# Designing an antibody Fv against a bacterial HTH hxlR-type domain-containing protein

Target: MQPVKKQGDDSVRSGCPVSLGLDIFGDRWTLLIVRDLMFGGKRHFREMLASEEHISSNILADRLKLLLAQDIVSAAPDPAHAQKVIYRLTEKGVALYPVLMAISEWSYQYRPVEERYLAGHLAGGAADEAEAIADLRRTHLA

Starting Fv, numbered sequentially along each chain: VH: EVQLVESGGGLVQPGGSLRLSCAASEFTLDLYNMSWVRQAPGKGLEWVSVIQYRGFTGYADSVKGRFTISRDSSKNTLYLQMNSLRAEDTAVYYCARSSLFNSFGYWGQGTLVTVSS VL: DIQMTQPPSPLFASVGDRVTITCRASQSVGISLAWYQQKPGKAPKLLIYKASSLYSGVPSRFSGSGSETEFTLTISSLQPDDFATYYCQQGQFLPLTFGQGTKVEIK

Co-folded model of the target and the binder:
Amino acid sequence: MQPVKKQGDDSVRSGCPVSLGLDIFGDRWTLLIVRDLMFGGKRHFREMLASEEHISSNILADRLKLLLAQDIVSAAPDPAHAQKVIYRLTEKGVALYPVLMAISEWSYQYRPVEERYLAGHLAGGAADEAEAIADLRRTHLA
Amino acid sequence: EVQLVESGGGLVQPGGSLRLSCAASEFTLDLYNMSWVRQAPGKGLEWVSVIQYRGFTGYADSVKGRFTISRDSSKNTLYLQMNSLRAEDTAVYYCARSSLFNSFGYWGQGTLVTVSS
Amino acid sequence: DIQMTQPPSPLFASVGDRVTITCRASQSVGISLAWYQQKPGKAPKLLIYKASSLYSGVPSRFSGSGSETEFTLTISSLQPDDFATYYCQQGQFLPLTFGQGTKVEIK
């Protein structure tokens, strides 16, 4: 079923692909939440609160609500902890892997990345993108 | 099949120099993070150096300023130039290709470097 | 630098035993932890990456668990081929660091 353009709808600033992406992850928190799920092995709200960037609980809750509404993240009850929720990436969320890598690559070139972070990323090189995505799919979409 | 073959090891006196080579086959070396990992006789594994696919290099403190990692795209070969060698540099040197989460999925057979007066 | 600490060698075991080897990091490494097997005269072989993910071709009797600072490699039923030295390695930050190794020997 193809999307239907809403008549008189101003909720989207423009149809520009860059603008459309920024409407979702153009803040300083949303892609860090995706990073924590993707690279950090985090699954629970409180684990994401422990990020080095010190996200507040109000911001985390608000950004997770957006990610759920956009079908980038899914949530399910934790069978091991009846009062906890497990967050996972959807297929749409896993598709953000190249976006995070492109941001990192730009930062390696133009930003003062600390030496200790220069071990690299999730993948062992540029050619490992497909394997990294396959690993994420096994982890999140099972 | 992915293969890594180290060469260039041998006996050298303290203060000497040696260049190790690692010939890669069945993959393009420049597209991966590549490391040297060493193991002194009867001892554990010690990471030595990395060259990231974008060209950035990193070194263990014990070798910084003395060792230089490099690569040659035309020969699909990784190098480790070792200068000012010390007895504690005696080890088998492995070439390794990074895999996910900076694990090492592919290793060469190693080449022995002995630094002895 | 992040120190990785394993139990002293050797660890004596018999075929069929459940064997566990722990690894402690001096600071958090998230889930960027790998386990290797090494036999004398051979290069290490990757067993587990990402703390708990089984590497391709590795028997299912091997498993990994843990996060942050405490990790465990488990061999559910030790086989004759499993007598070897096992290393943990953190991949979170440079310098990359290995544990000192734990040799599993026949009892």

All structures and binding outcomes here are computed predictions, not laboratory measurements.

## Step 1

Is heavy-chain Q52T + F101Y a predicted upgrade?

Result: Yes, an upgrade, and it becomes the incumbent, the design that later substitutions build on. In CDR-H2, heavy-chain T52 only grazes the target, as glutamine did. In CDR-H3, heavy-chain Y101 keeps the packing and backbone hydrogen bond with target L122 but leaves target F39. Heavy-chain N33 gains a bond to the target A119 backbone, while heavy-chain N102 shifts its bond from there to G120. This rearranged grip may help, though neither substitution can be credited alone.

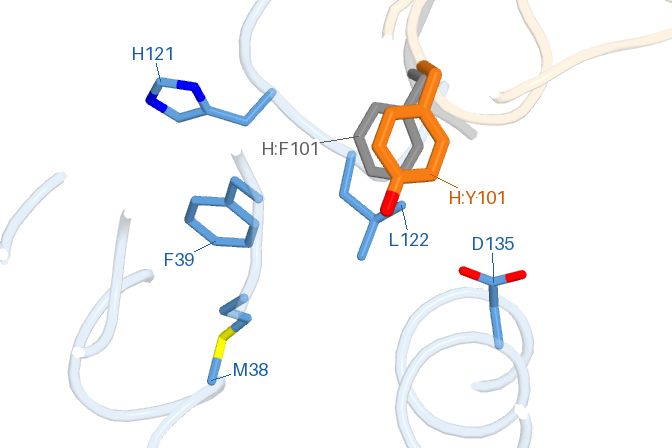
Heavy-chain F101Y near target F39, L122 and D135, with the old side chain gray, the new orange and the target blue. Throughout, dashed lines are the polar contacts of just the one model drawn; the text follows the consensus of the predictions, so the two can differ.

## Step 2

Is predicted binding worse or better with heavy-chain L100V?

Result: Worse, so the incumbent stays. In CDR-H3, leucine packs against target L122 and the helix bearing E131, A132 and D135. The shorter valine merely brushes the surface, and neighboring heavy-chain Y101 loses its hold on target L122. Leucine's reach probably helps seat the whole loop.

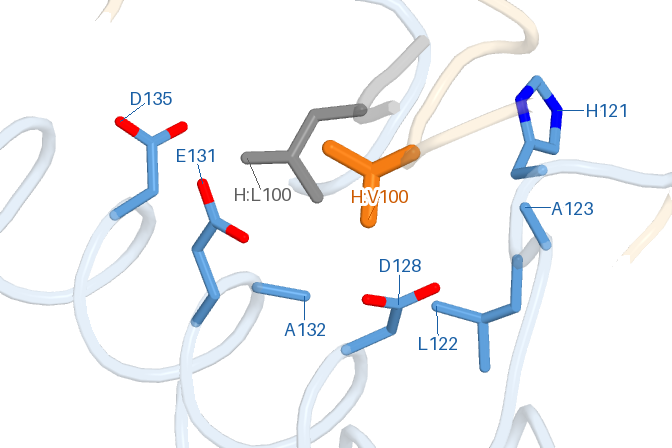
Heavy-chain L100V near target L122, E131, A132 and D135.

## Step 3

Is the light-chain S32Y variant predicted to be the better binder?

Result: Yes, predicted better, and it is carried forward. This CDR-L1 serine makes no lasting contact, whereas tyrosine packs against target F39 and H121 and hydrogen-bonds to the F39 backbone. Heavy-chain Y101 also gains packing and a hydrogen bond with target D135. A large ring with a polar tip seems well suited to bridging this gap.

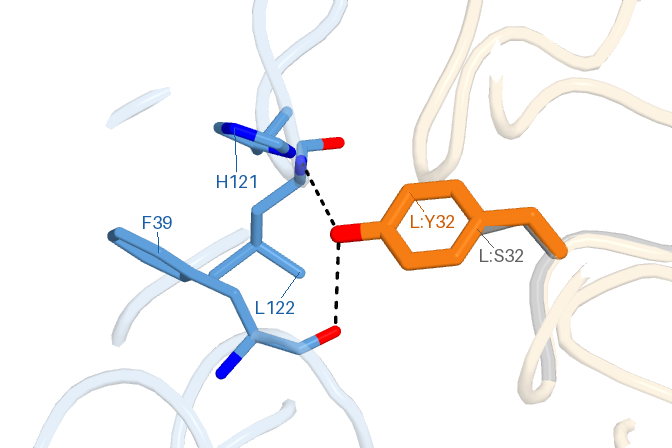
Light-chain S32Y near target F39, H121 and L122.

## Step 4

Is heavy-chain Y53N + Y101S a predicted upgrade?

Result: No, a large downgrade, and both are dropped. In CDR-H2, heavy-chain Y53 hydrogen-bonds to target E105 and lies against G125 and A126, while asparagine hardly reaches the target. Serine at heavy-chain 101 gives up target L122 and D135, and several CDR-H1 contacts also disappear. Small polar residues apparently cannot replace both rings, though the cost of each is unknown.

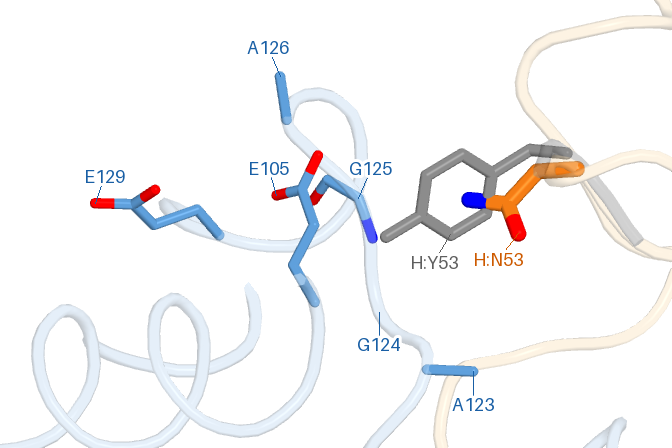
Heavy-chain Y53N near target E105, G125 and A126.

## Step 5

Is predicted binding worse or better with heavy-chain L31F + light-chain Y32S?

Result: Worse, and the incumbent stands. In CDR-H1, heavy-chain F31 retains the backbone bond to target A126 but loses leucine's packing on A127. Light-chain S32 surrenders target F39 and H121, and heavy-chain Y101 lets go of target D135. Undoing step 3 could account for the decline, leaving phenylalanine's own effect uncertain.

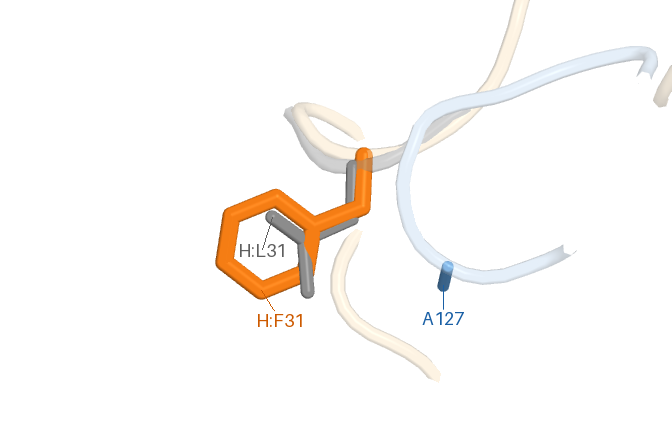
Heavy-chain L31F near target A127.

## Step 6

Is the heavy-chain N33H variant predicted to be the better binder?

Result: No, predicted comparable, so asparagine stays. Histidine preserves this CDR-H1 position's hydrogen bonds to the backbone of target A119 and G124 and adds packing against both. Those bonds may be what matters, since the extra contact brings no evident benefit.

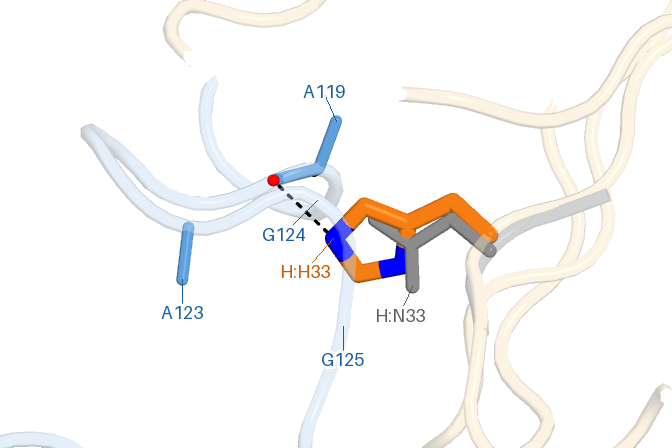
Heavy-chain N33H near target A119 and G124.

## Step 7

Is heavy-chain Y32Q + light-chain F93H a predicted upgrade?

Result: No, more of a sidegrade, and neither is kept. Heavy-chain Y32, in CDR-H1, packs on target A127 and D128. Glutamine packs on target G125 and A127 and hydrogen-bonds to D128 and the A126 and A127 backbone, while heavy-chain R97 gains a salt bridge to target D128. In CDR-L3, light-chain H93 rests on target R116 and Y117 as phenylalanine does. The new polar bonds may only repay the cost of displacing water.

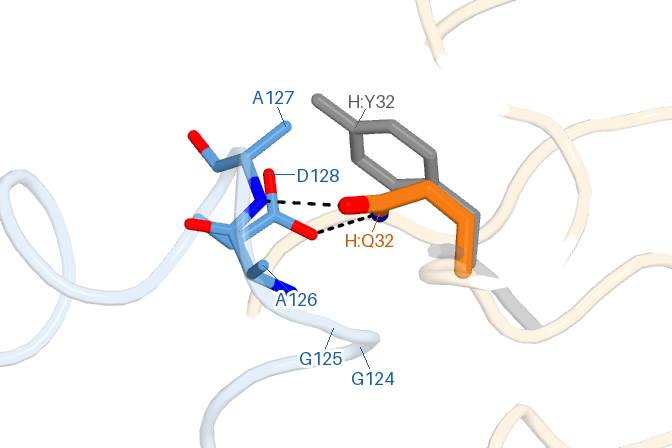
Heavy-chain Y32Q near target G125, A126, A127 and D128.

## Step 8

Is predicted binding worse or better with heavy-chain L100F + light-chain Y32D?

Result: Worse, so both are discarded. Heavy-chain F100 still packs on target E131 and A132 but trades D135 for D128. Light-chain D32 hydrogen-bonds to target H121 yet loses tyrosine's packing and its bond to target F39. CDR-H1 backbone bonds to target G124 and A126 also break. Either the added bulk or the missing tyrosine ring could be responsible.

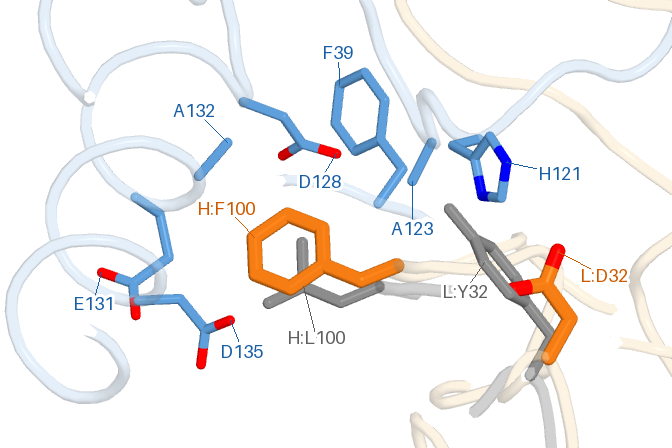
Heavy-chain L100F + light-chain Y32D near target F39, H121, D128, E131, A132 and D135.

## Step 9

Is the heavy-chain F56R variant predicted to be the better binder?

Result: No, predicted comparable, and phenylalanine remains. It packs from CDR-H2 against target Y108 and L118. Arginine keeps the Y108 contact and bonds to that residue's backbone but abandons L118. The exchange of nonpolar contact for a hydrogen bond appears roughly even.

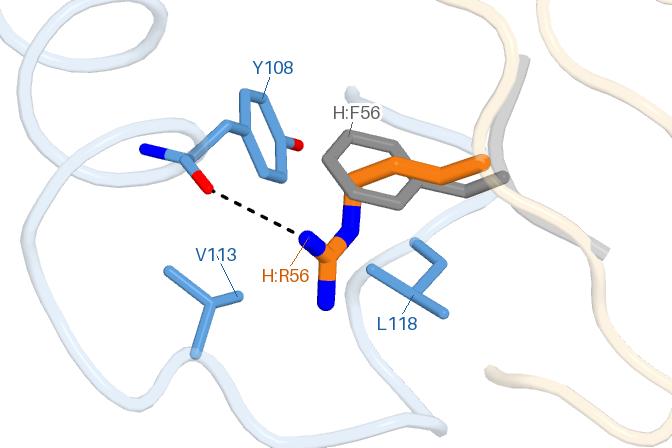
Heavy-chain F56R near target Y108, V113 and L118.

## Step 10

Is heavy-chain L100I + light-chain Y32K a predicted upgrade?

Result: No, a steep downgrade, and the incumbent holds. Of leucine's partners, heavy-chain I100 keeps only target A132, perhaps because isoleucine branches closer to the backbone. Flexible light-chain K32 finds no stable contact in place of target F39 and H121. Heavy-chain Y53 also loses its bond to target E105. With both sites weakened together, the loss cannot be apportioned.

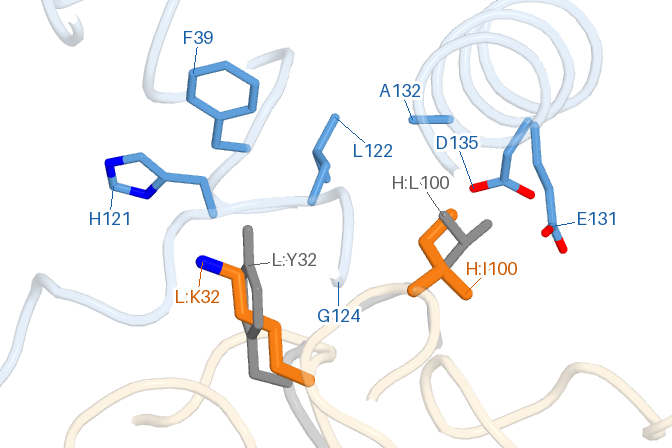
Heavy-chain L100I + light-chain Y32K near target F39, H121, E131, A132 and D135.

## Step 11

Is predicted binding worse or better with heavy-chain N102T?

Result: Worse, so asparagine is retained. Both residues hydrogen-bond from CDR-H3 to the target G120 backbone, so the direct contact does not explain the outcome. However, heavy-chain N33 loses its bonds to target A119 and G124, and heavy-chain S98 leaves target G124. Branched threonine may disturb how its neighbors meet this loop.

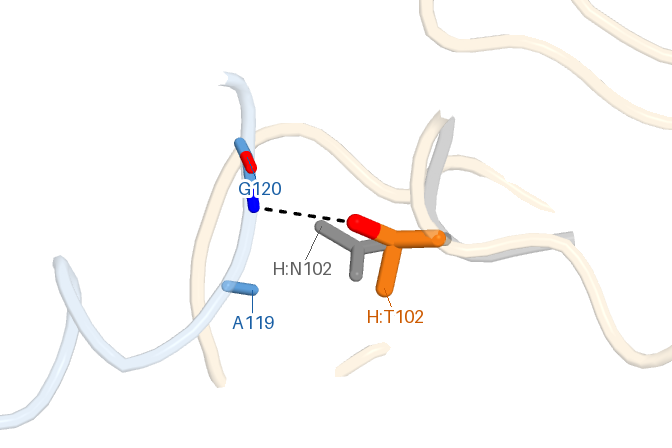
Heavy-chain N102T near target A119 and G120.

## Step 12

Is the light-chain G30E + Q92K variant predicted to be the better binder?

Result: Yes, predicted better, and it becomes the incumbent. In CDR-L1, glycine only skims target G40, while glutamate packs on G40 and K42 and forms a salt bridge with K42, despite the like-charged target D36 nearby. In CDR-L3, light-chain K92 remains as peripheral as glutamine. Heavy-chain Y101 loses its packing on target D135. The salt bridge is a plausible source of the gain, but neither substitution is tested alone.

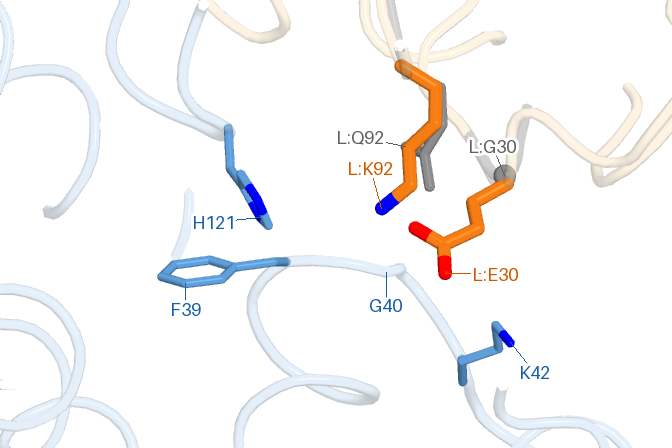
Light-chain G30E + Q92K near target G40, K42 and H121.

## Step 13

Is light-chain I31R + F93R a predicted upgrade?

Result: No, a major downgrade, and neither is adopted. In CDR-L1, isoleucine packs on target G40 and G41, whereas light-chain R31 loses both and approaches target R43. Light-chain R93 keeps the packing on target R116 and Y117 and gains a salt bridge to target E52, but brings its charge close to R116. The light-chain E30 bridge to target K42 also breaks. Repulsion and lost packing likely outweigh the new attraction.

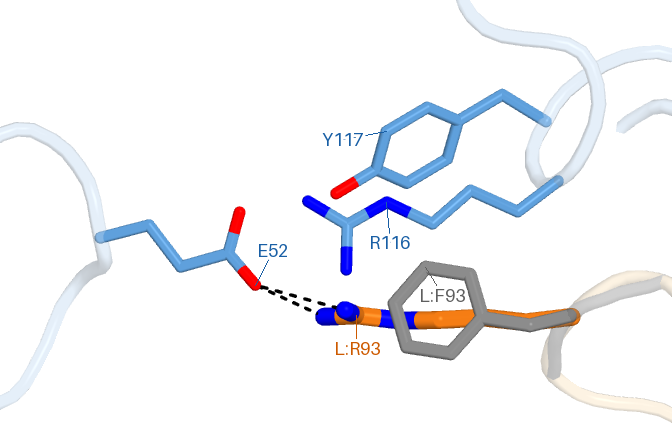
Light-chain F93R near target E52, R116 and Y117.

## Step 14

Is predicted binding worse or better with heavy-chain R54F + light-chain Y32R?

Result: Much worse, and the incumbent is unchanged. In CDR-H2, heavy-chain R54 packs on target E105 and Y108 and forms a salt bridge with E105; uncharged phenylalanine keeps only Y108. Light-chain R32 still packs on target F39 but no longer on H121, and its backbone partner switches from F39 to H121. Heavy-chain Y101 also loses its bond to target D135. Both substitutions may contribute.

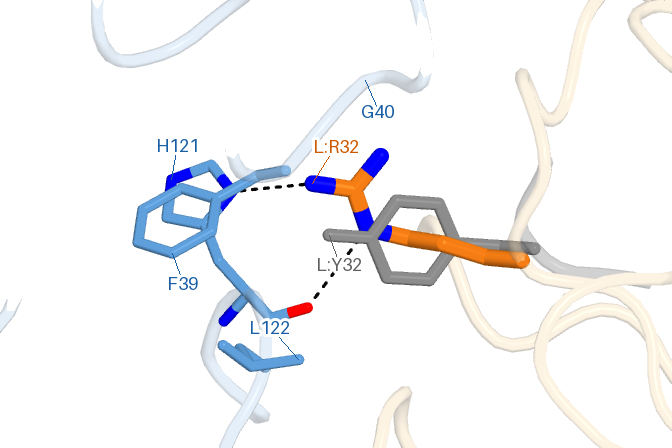
Light-chain Y32R near target F39, G40 and H121.

## Step 15

Is the heavy-chain R54D + light-chain Y49N variant predicted to be the better binder?

Result: No, predicted worse, so both are set aside. Heavy-chain D54 cannot pair with acidic target E105 and only grazes Y108. Light-chain Y49, a framework residue, lightly touches target D135 and R138, and asparagine loses even that. CDR-H1 backbone bonds to target G124 and A126 also go. The missing salt bridge is a likely cause, though it is not isolated.

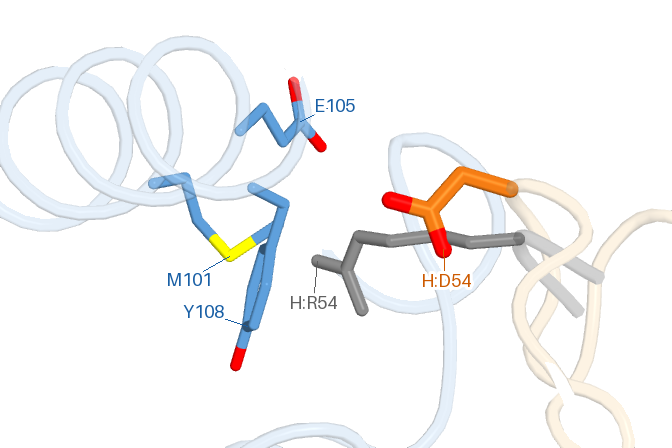
Heavy-chain R54D near target M101, E105 and Y108.

## What the predictions favor

The best design overall carries heavy-chain Q52T + F101Y and light-chain G30E + S32Y + Q92K. It is predicted to bind far better than the starting Fv, with a confidently modelled interface.

Final design: VH: EVQLVESGGGLVQPGGSLRLSCAASEFTLDLYNMSWVRQAPGKGLEWVSVITYRGFTGYADSVKGRFTISRDSSKNTLYLQMNSLRAEDTAVYYCARSSLYNSFGYWGQGTLVTVSS VL: DIQMTQPPSPLFASVGDRVTITCRASQSVEIYLAWYQQKPGKAPKLLIYKASSLYSGVPSRFSGSGSETEFTLTISSLQPDDFATYYCQQGKFLPLTFGQGTKVEIK

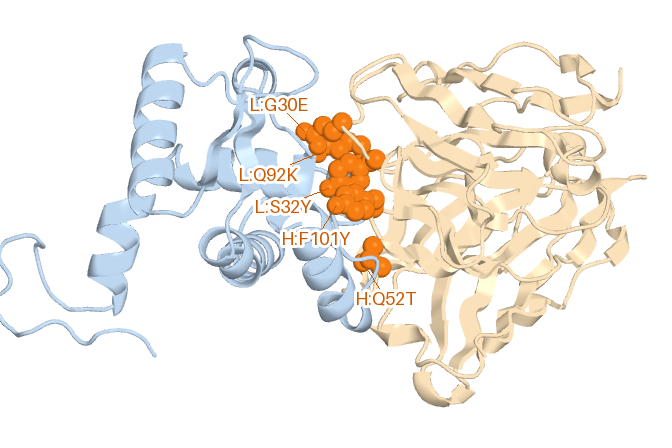
The final complex, with the target pale blue, the binder pale orange and side chains that differ from the start as orange spheres.

Along the target's A119–G125 loop, the predictions favor backbone hydrogen bonding, from asparagine or histidine at heavy-chain 33 and asparagine at heavy-chain 102. Heavy-chain Y101 links that loop to target D135, while heavy-chain L100 fits the adjoining helix. Light-chain 32 favors tyrosine against target F39 and H121.

The preferred design also matches local charges: heavy-chain R54 with target E105, supported by heavy-chain Y53; light-chain K50 with target D135; and light-chain E30 with target K42. Light-chain I31 covers target G40 and G41, and light-chain F93 and L94 lie against target R116. Heavy-chain 32 and 56 and light-chain 93 appear to tolerate some polar alternatives.

The predictions argue against shortening heavy-chain L100 or putting threonine at heavy-chain 102. Paired substitutions also caution against shrinking the interface tyrosines, replacing heavy-chain R54, or placing arginines beside target R43 and R116.